# A minibinder against a BFN domain-containing protein

The target is a BFN domain-containing protein from Clostridia.

Target sequence: MIQMVVDKVGLDAESEQAIVLLKDVRGTTMLPIWVGPAEATAIALSIQGMKASRPLTCDLLKEIVDRLEAKVVMVLVTELKEQTYYATLVLGPPGGDNVEVDCRPSDGIALALRADAPIYVSEAVLAEAGVPSDQDSAGPIH

Starting binder: MEEKALEFEIFDGDNFYILWLSPEGFELYDPDGEPVESPRDKRFARRYWRYFKENVGDVEPVN

Predicted complex (target, then binder):
């Protein structure tokens, strides 16, 4: 598992889809994840230090977790199968073992950002879909 | 103290634009800060702005 952070959220005009770019905290690899507009907006709000005046779905999820006195421990992007990303949300209830919940990476990321929880990606997913980071390599061959 | 706008990057082939969104409207600039001339990119920005206005609404800084 490799820890990642959200680098940016972009909109692709040709496909009219949003992309969340994760980057390796060590600076060598990025992972692009295609997401819907609702999830992209939720993530963009968090990385820009903003919130909607009314709770979005991810804000409601965070409130529910808080009201149950649980913690958002981490989000794991575990698998890429047939162009679908799978993720696991790890929650820590009070006085109990961690609980794993299946989720879309976009929902898990949006929640993790609100909870200030780490995001991890499996090495297998990065091997299949990761791309080199331009910012840290300085382009040794160019 | 309040920023009432959300920023997005738009990719259109080799082009890269900055979209500024608020409930009141949107602004679309190229990396040099000049207004964007592309009708297609303006239409995409306006469609996303309508989504934002209708489903997100007002935004405010955390704290």
């Amino acid at each position: 598992m490799i820890q990642m952070v959200v680098d940016k959220v972009g909109l692709d005009a040709e496909s009219e889809q949003a992309i969340v770019l994760l980057k390796d905290v060590r600076g060598t690899t990025m992972l692009p994840i295609w997401v819907g507009p609702a999830e992209a907006t939720a993530i963009a709000l968090s990385i820009q230090g903003m919130k909607a005046s009314r709770p979005l779905t991810c804000d409601l999820l965070k409130e529910i977790v808080d009201r149950l006195e649980a913690k958002v421990v981490m989000v794991l992007v575990t698998e890429l199968k047939e162009q679908t990303y799978y993720a696991t949300l790890v929650l820590g209830p009070p006085g109990g073992d961690n609980v794993e919940v299946d989720c879309r990476p976009s929902d898990g990321i949006a929640l993790a950002l609100r909870a200030d929880a780490p995001i991890y990606v499996s090495e297998a997913v990065l091997a299949e879909a990761g791309v080199p980071s331009d910012q840290d390599s300085a382009g040794p061959i160019h | 103290m309040e920023e009432k706008a959300l920023e997005f990057e738009i990719f259109d082939g080799d082009n890269f634009y900055i979209l500024w969104l608020s409930p009141e409207g949107f602004e679309l600039y190229d990396p040099d800060g000049e207004p964007v001339e592309s009708p297609r990119d303006k239409r995409f920005a306006r469609r996303y702005w309508r989504y934002f206005k209708e489903n997100v609404g007002d935004v405010e800084p955390v704290n």

All structures and effects described here are computed, not measured, and real binding may differ.

## The C-terminal loop and the helix face

The first candidate changes V to H at binder position 62, and the binder is predicted to engage the target about as before. Like valine, the histidine in this loop hydrogen-bonds backbone to backbone with target G49 and rests on target M50 and K51. Only the packing on G49 goes, and it seems to matter little. The starting binder remains the working design.

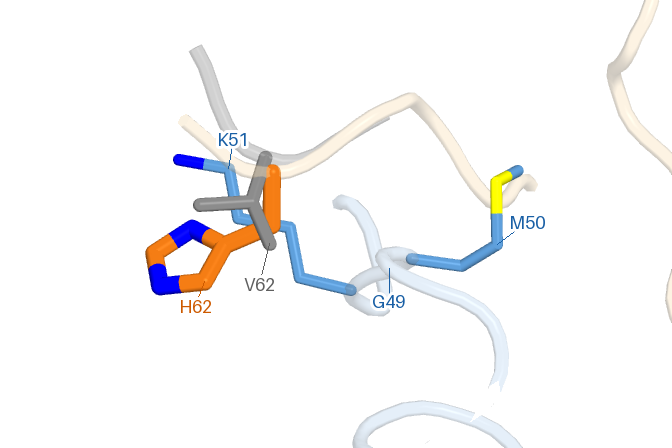
V to H at position 62 beside target G49, M50 and K51, with the old side chain gray, the new one orange and target residues blue. These views use one predicted model apiece and draw its polar contacts as dashes; the text follows the consensus of the predictions, so the two can differ.

With Y to W at position 48, in the helix, the candidate is predicted to outperform the working design. The tyrosine lies against target L11 and P37 and hydrogen-bonds to target T41 and the P37 backbone. Tryptophan gives up those bonds, keeps the packing and also reaches target A18. Covering this nonpolar patch with a larger ring appears to be worth more than the hydroxyl's bonds. W48 is carried forward.

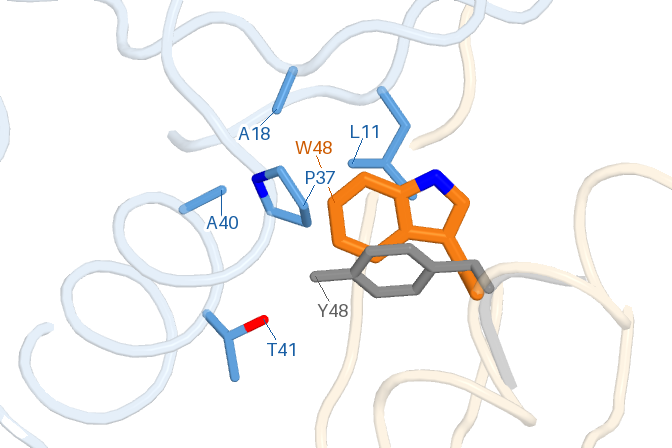
Y to W at position 48, with target L11, A18, P37, A40 and T41.

## The first strand

In the candidate with E to L at position 7, the modelled interaction is preserved. Either residue hydrogen-bonds to target Q48 through its own backbone, which probably explains why an acidic and a hydrophobic side chain serve equally well. The working design keeps E7.

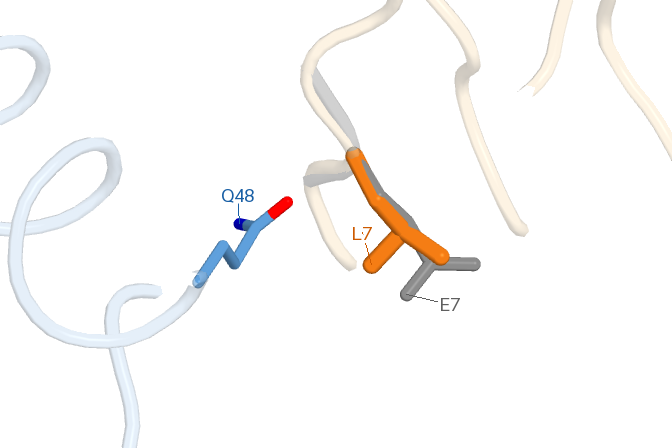
E to L at position 7, with target Q48.

In terms of predicted binding, F to T at position 11 is neither a gain nor a loss. Threonine lacks the ring's contact with target G10, but the backbone stays paired with target L11 and A13, and binder G13 gains a backbone hydrogen bond to target E14. The strand pairing seems more important than the ring. F11 stays.

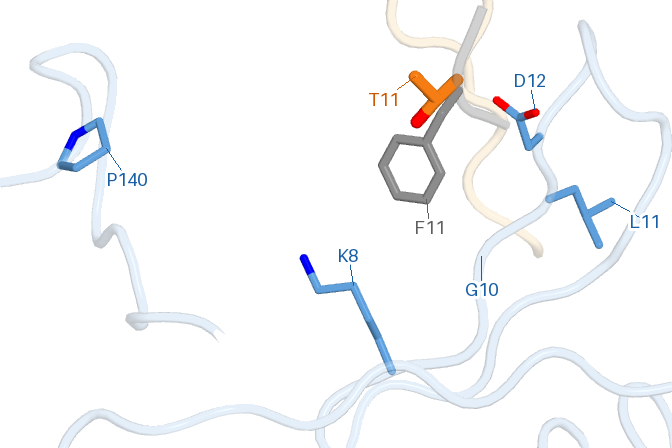
F to T at position 11, with target K8, G10, L11, D12 and P140.

## The edge of the helix, the loop at 58 and the second strand

For D to L at position 41, the computed result is tighter binding. Both residues only graze target A13, and elsewhere binder E9 stops packing against target K8, so the contacts do not explain the gain. Leucine favors a helix more than aspartate does and may steady this one, but that is conjecture. L41 joins the working design.

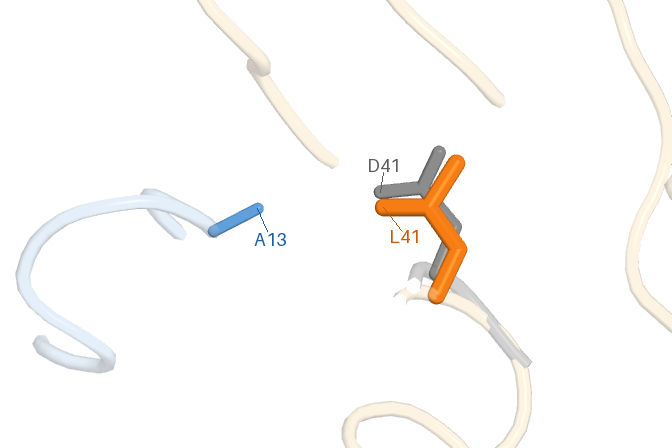
D to L at position 41, with target A13.

According to the model, D to P at position 58 likely has little effect on binding. Proline keeps this loop's backbone-to-backbone hydrogen bond with target S53, while a further backbone bond to that serine disappears, apparently at little cost. The mutation is set aside.

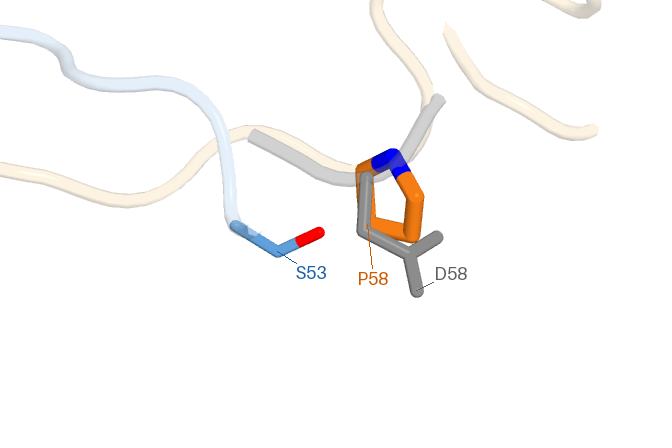
D to P at position 58, with target S53.

Given F to Y at position 16 together with L to S at position 19, the binder is expected to hold the target less well. Both sit in the second strand, largely away from the target. Y16 brushes target P140, where phenylalanine has no lasting contact, and S19 loses leucine's faint touch on target L11. Binder W48 also parts from target A18. L19 may help support that tryptophan, although the two mutations cannot be separated. Neither is kept.

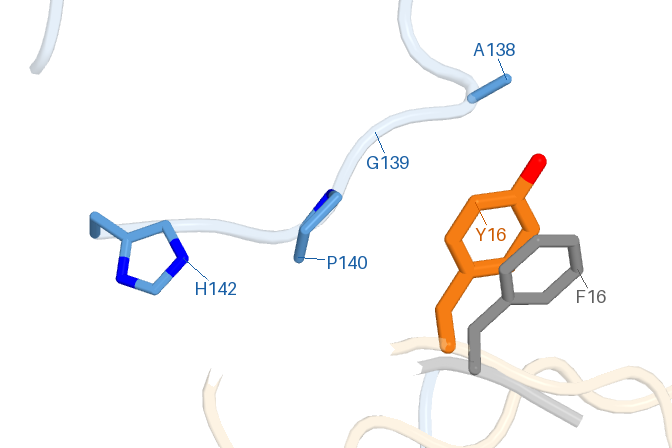
F to Y at position 16, with target A138, G139, P140 and H142.

With D to S at position 58, the candidate is predicted to perform on a par with the working design. Serine retains the backbone pairing with target S53 and also hydrogen-bonds to it through the side chain. Aspartate, proline and serine all preserve that pairing, which suggests that it is the position's main contribution. D58 remains.

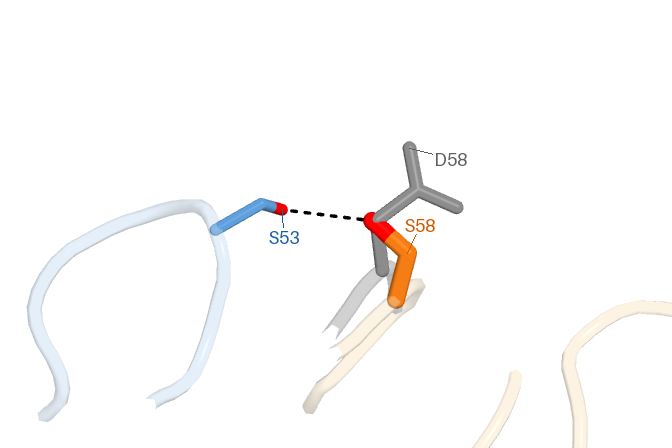
D to S at position 58, with target S53.

## The aromatic side chains around target L11

In the candidate with F to H at position 8, the predicted interaction holds steady. Phenylalanine reaches from the first strand to target V9, L11 and A44, whereas histidine touches only L11. A smaller, more polar ring seems adequate while it still covers that leucine. The working design retains F8.

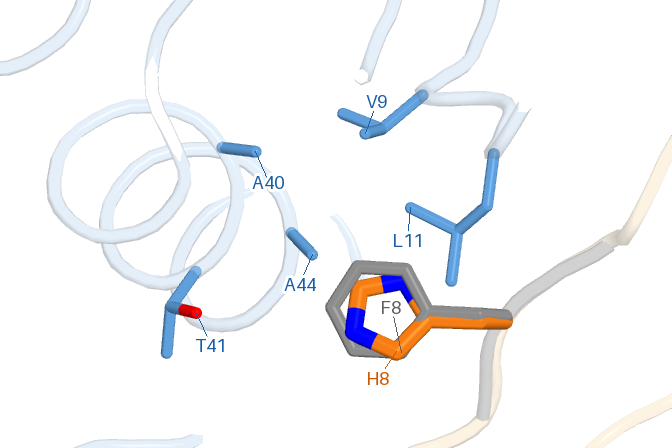
F to H at position 8, with target V9, L11, A40, T41 and A44.

For predicted binding, F to Y at position 44 combined with Y to V at position 51 is a step backward. In the helix, Y44 keeps phenylalanine's contacts with target L11, A13 and E16, and adds packing and a hydrogen bond at the backbone of target D12. V51 still meets target P37 but loses tyrosine's packing and hydrogen bond at target A38. Farther away, binder L6 and V56 gain contacts, while binder E60 loses its salt bridge to target K51. Removing the ring at 51 is a plausible cause, but neither mutation is tested alone, and both are dropped.

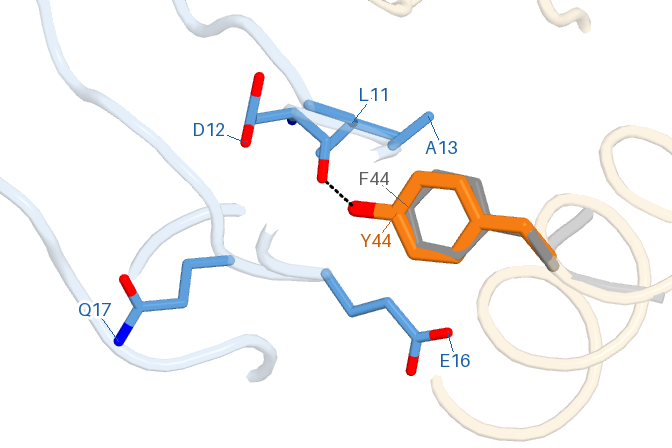
F to Y at position 44, with target L11, D12, A13, E16 and Q17.

For F to Y at position 11 with E to R at position 60, computed binding is essentially unaltered. Y11 keeps the strand pairing and the contact with target G10, though it leaves target P140. In the fourth strand, R60 replaces a salt bridge to target K51 with a nearby like charge, yet still packs on that lysine and pairs with its backbone. The salt bridge therefore looks dispensable, at least in this combination. The working design is unchanged.

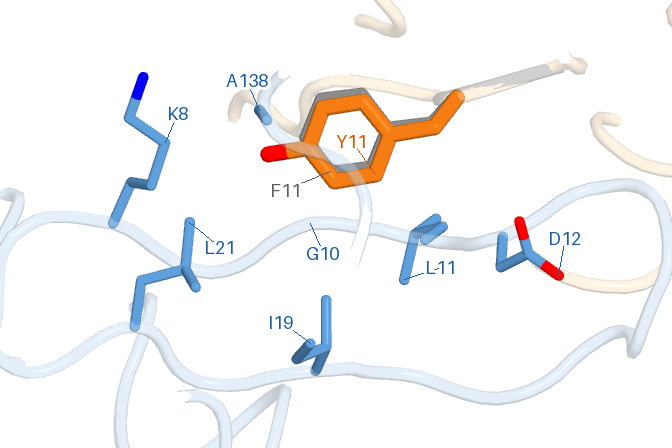
F to Y at position 11, with target K8, G10, L11, D12, I19, L21 and A138.

The model indicates that F to Q at position 44 likely diminishes binding. Glutamine stays against target A13 and E16 and hydrogen-bonds to the A13 backbone, but no longer covers target L11. New contacts from binder I10 and F11 do not make up the difference. A polar bond seems a poor substitute for a ring on this hydrophobic side chain, and F44 stays.

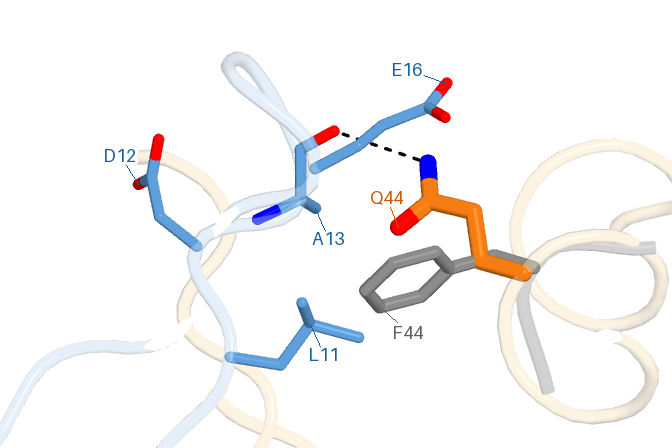
F to Q at position 44, with target L11, D12, A13 and E16.

## The rim and the charged pairs

Carrying N to I at position 55 and V to I at position 62, the binder is expected to bind about as readily as before. N55, in the helix, only grazes target L56, whereas I55 settles against target P37, A38 and T41. Meanwhile binder Y51 loses its hold on target A38, and I62 lacks valine's contacts with target G49, M50 and K51. Gains and losses may cancel, and neither mutation is adopted.

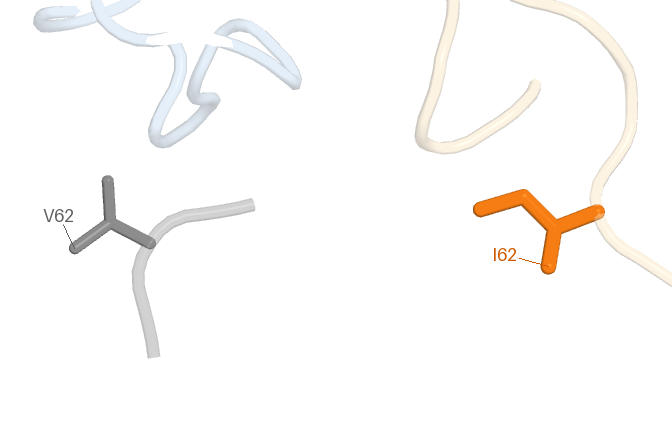
V to I at position 62, with the old binder laid onto the new pose and no target residue near enough to draw.

With F to L at position 11, the candidate's predicted performance matches that of the working design. Leucine gives up packing on target G10 and P140 but keeps the backbone bonds to target L11 and A13. Threonine, tyrosine and leucine are all tolerated here, consistent with a role that belongs chiefly to the backbone. F11 is retained.

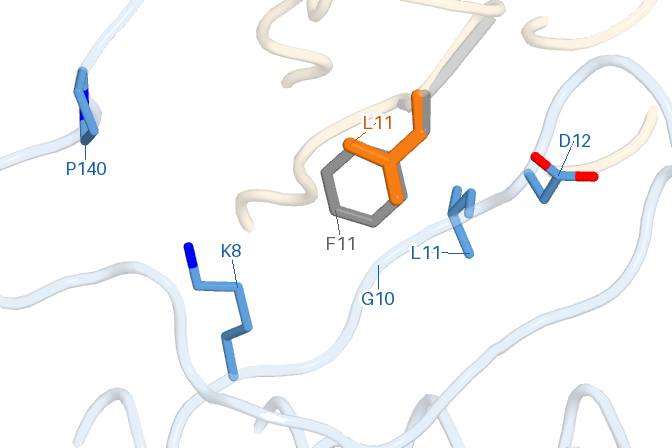
F to L at position 11, with target K8, G10, L11, D12 and P140.

In the candidate with E to K at position 9 and D to T at position 12, the modelled interaction is weakened. Position 9 remains paired with the backbone of target L11, but its salt bridge to target K8 gives way to two neighboring positive charges. Binder T12 removes a like-charge approach to target E14, yet barely reaches target A13, which the aspartate packs against. The charge reversal is a reasonable suspect, though the looser contact at 12 may contribute. Both mutations are discarded.

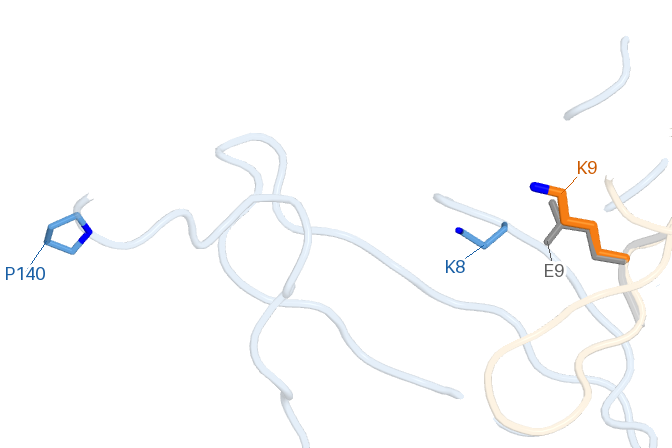
E to K at position 9, with target K8 and P140.

R to N at position 47 leaves predicted binding level with that of the working design. Arginine extends from the helix to form a salt bridge with target E16, while the shorter asparagine makes no lasting contact. The ion pair seems to add little, as is common where water competes for both charges. R47 remains.

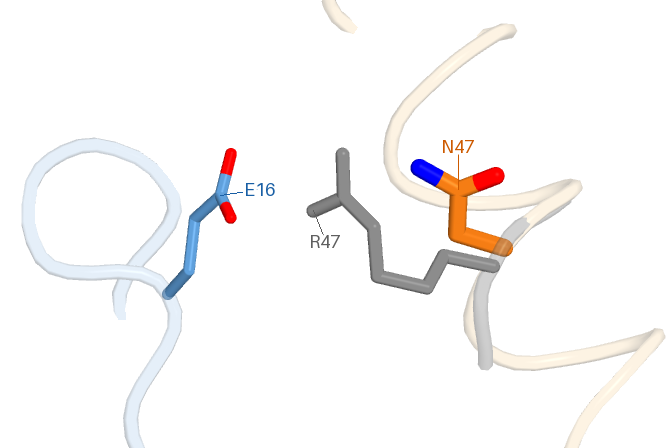
R to N at position 47, with target E16.

## The binder's contacts with the target helix

For Y to F at position 51 together with V to I at position 59, the computed outcome is stronger binding. F51 still lies on target P37 and A38, without the hydroxyl's bond to the A38 backbone. In the fourth strand, I59 meets target L45, M50 and K51, as valine does. Binder E9 also packs on target K8 again, but that contact comes and goes in neutral candidates too. Hydrophobic fit may improve at either site, though the contacts do not show which mutation is responsible. Both enter the working design.

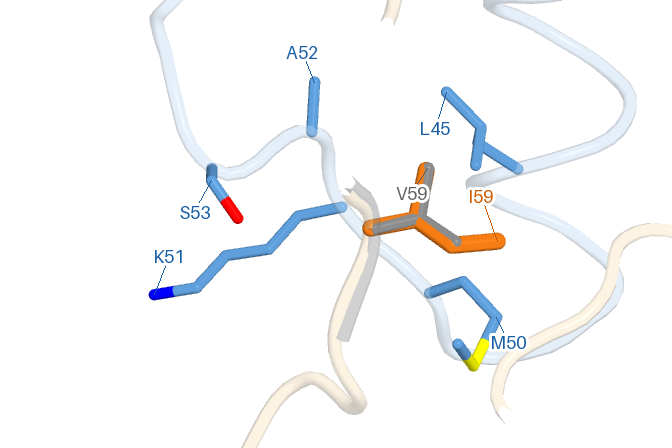
V to I at position 59, with target L45, M50, K51, A52 and S53.

By the model's account, F to D at position 8 with D to P at position 58 likely reduces binding severely. D8 loses phenylalanine's contacts with target V9, L11 and A44, and the binder adopts a different pose. P58 still pairs with target S53. Because that proline alone is neutral in an earlier working design, the aspartate is the likelier cause. Histidine at 8 still offers a ring, whereas a short, charged side chain is ill suited to this hydrophobic site. Neither mutation is kept.

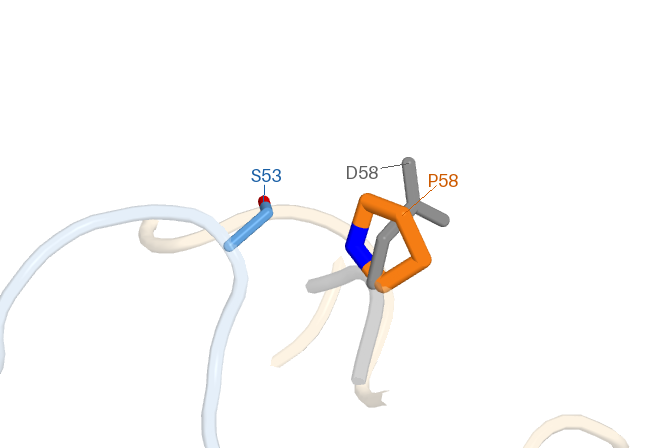
D to P at position 58, with target S53.

## The interface as a whole

The best design carries D to L at position 41, Y to W at position 48, Y to F at position 51 and V to I at position 59. It is predicted to bind far better than the starting binder, with a confidently modelled interface.

Final binder: MEEKALEFEIFDGDNFYILWLSPEGFELYDPDGEPVESPRLKRFARRWWRFFKENVGDIEPVN

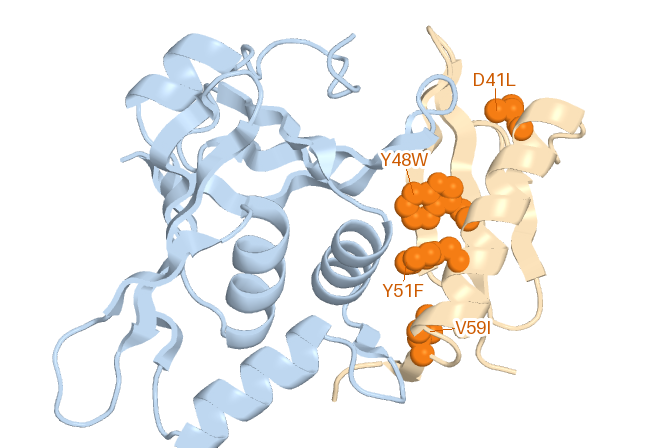
The final complex, with the target pale blue, the binder pale orange and the side chains that differ from the start as orange spheres.

The predictions favor a hydrophobic center held between paired strands. Binder positions 8, 44 and 48 surround target L11 and are best served by rings, with tryptophan at 48 also reaching target A18 and P37. Phenylalanine at 51, over target P37 and A38, and isoleucine at 59, against target L45 and M50, are favored as a pair. Leucine is preferred to aspartate at 41, for reasons the contacts leave open.

Backbone bonds tie binder positions 9 and 11 to target L11 and A13, and binder 58, 60 and 62 to target S53, K51 and G49. Positions 7, 11, 58 and 62 accept varied side chains, and the salt bridges from 47 and 60 appear optional, while the acid at 9, facing target K8, is safer left in place.

The predictions argue most strongly against aspartate at 8, and also against glutamine at 44. Less certainly, because each comes with a second mutation, they discourage serine at 19, valine at 51 and lysine at 9. Where a hydrogen bond competes with hydrophobic cover around target L11, they favor the cover.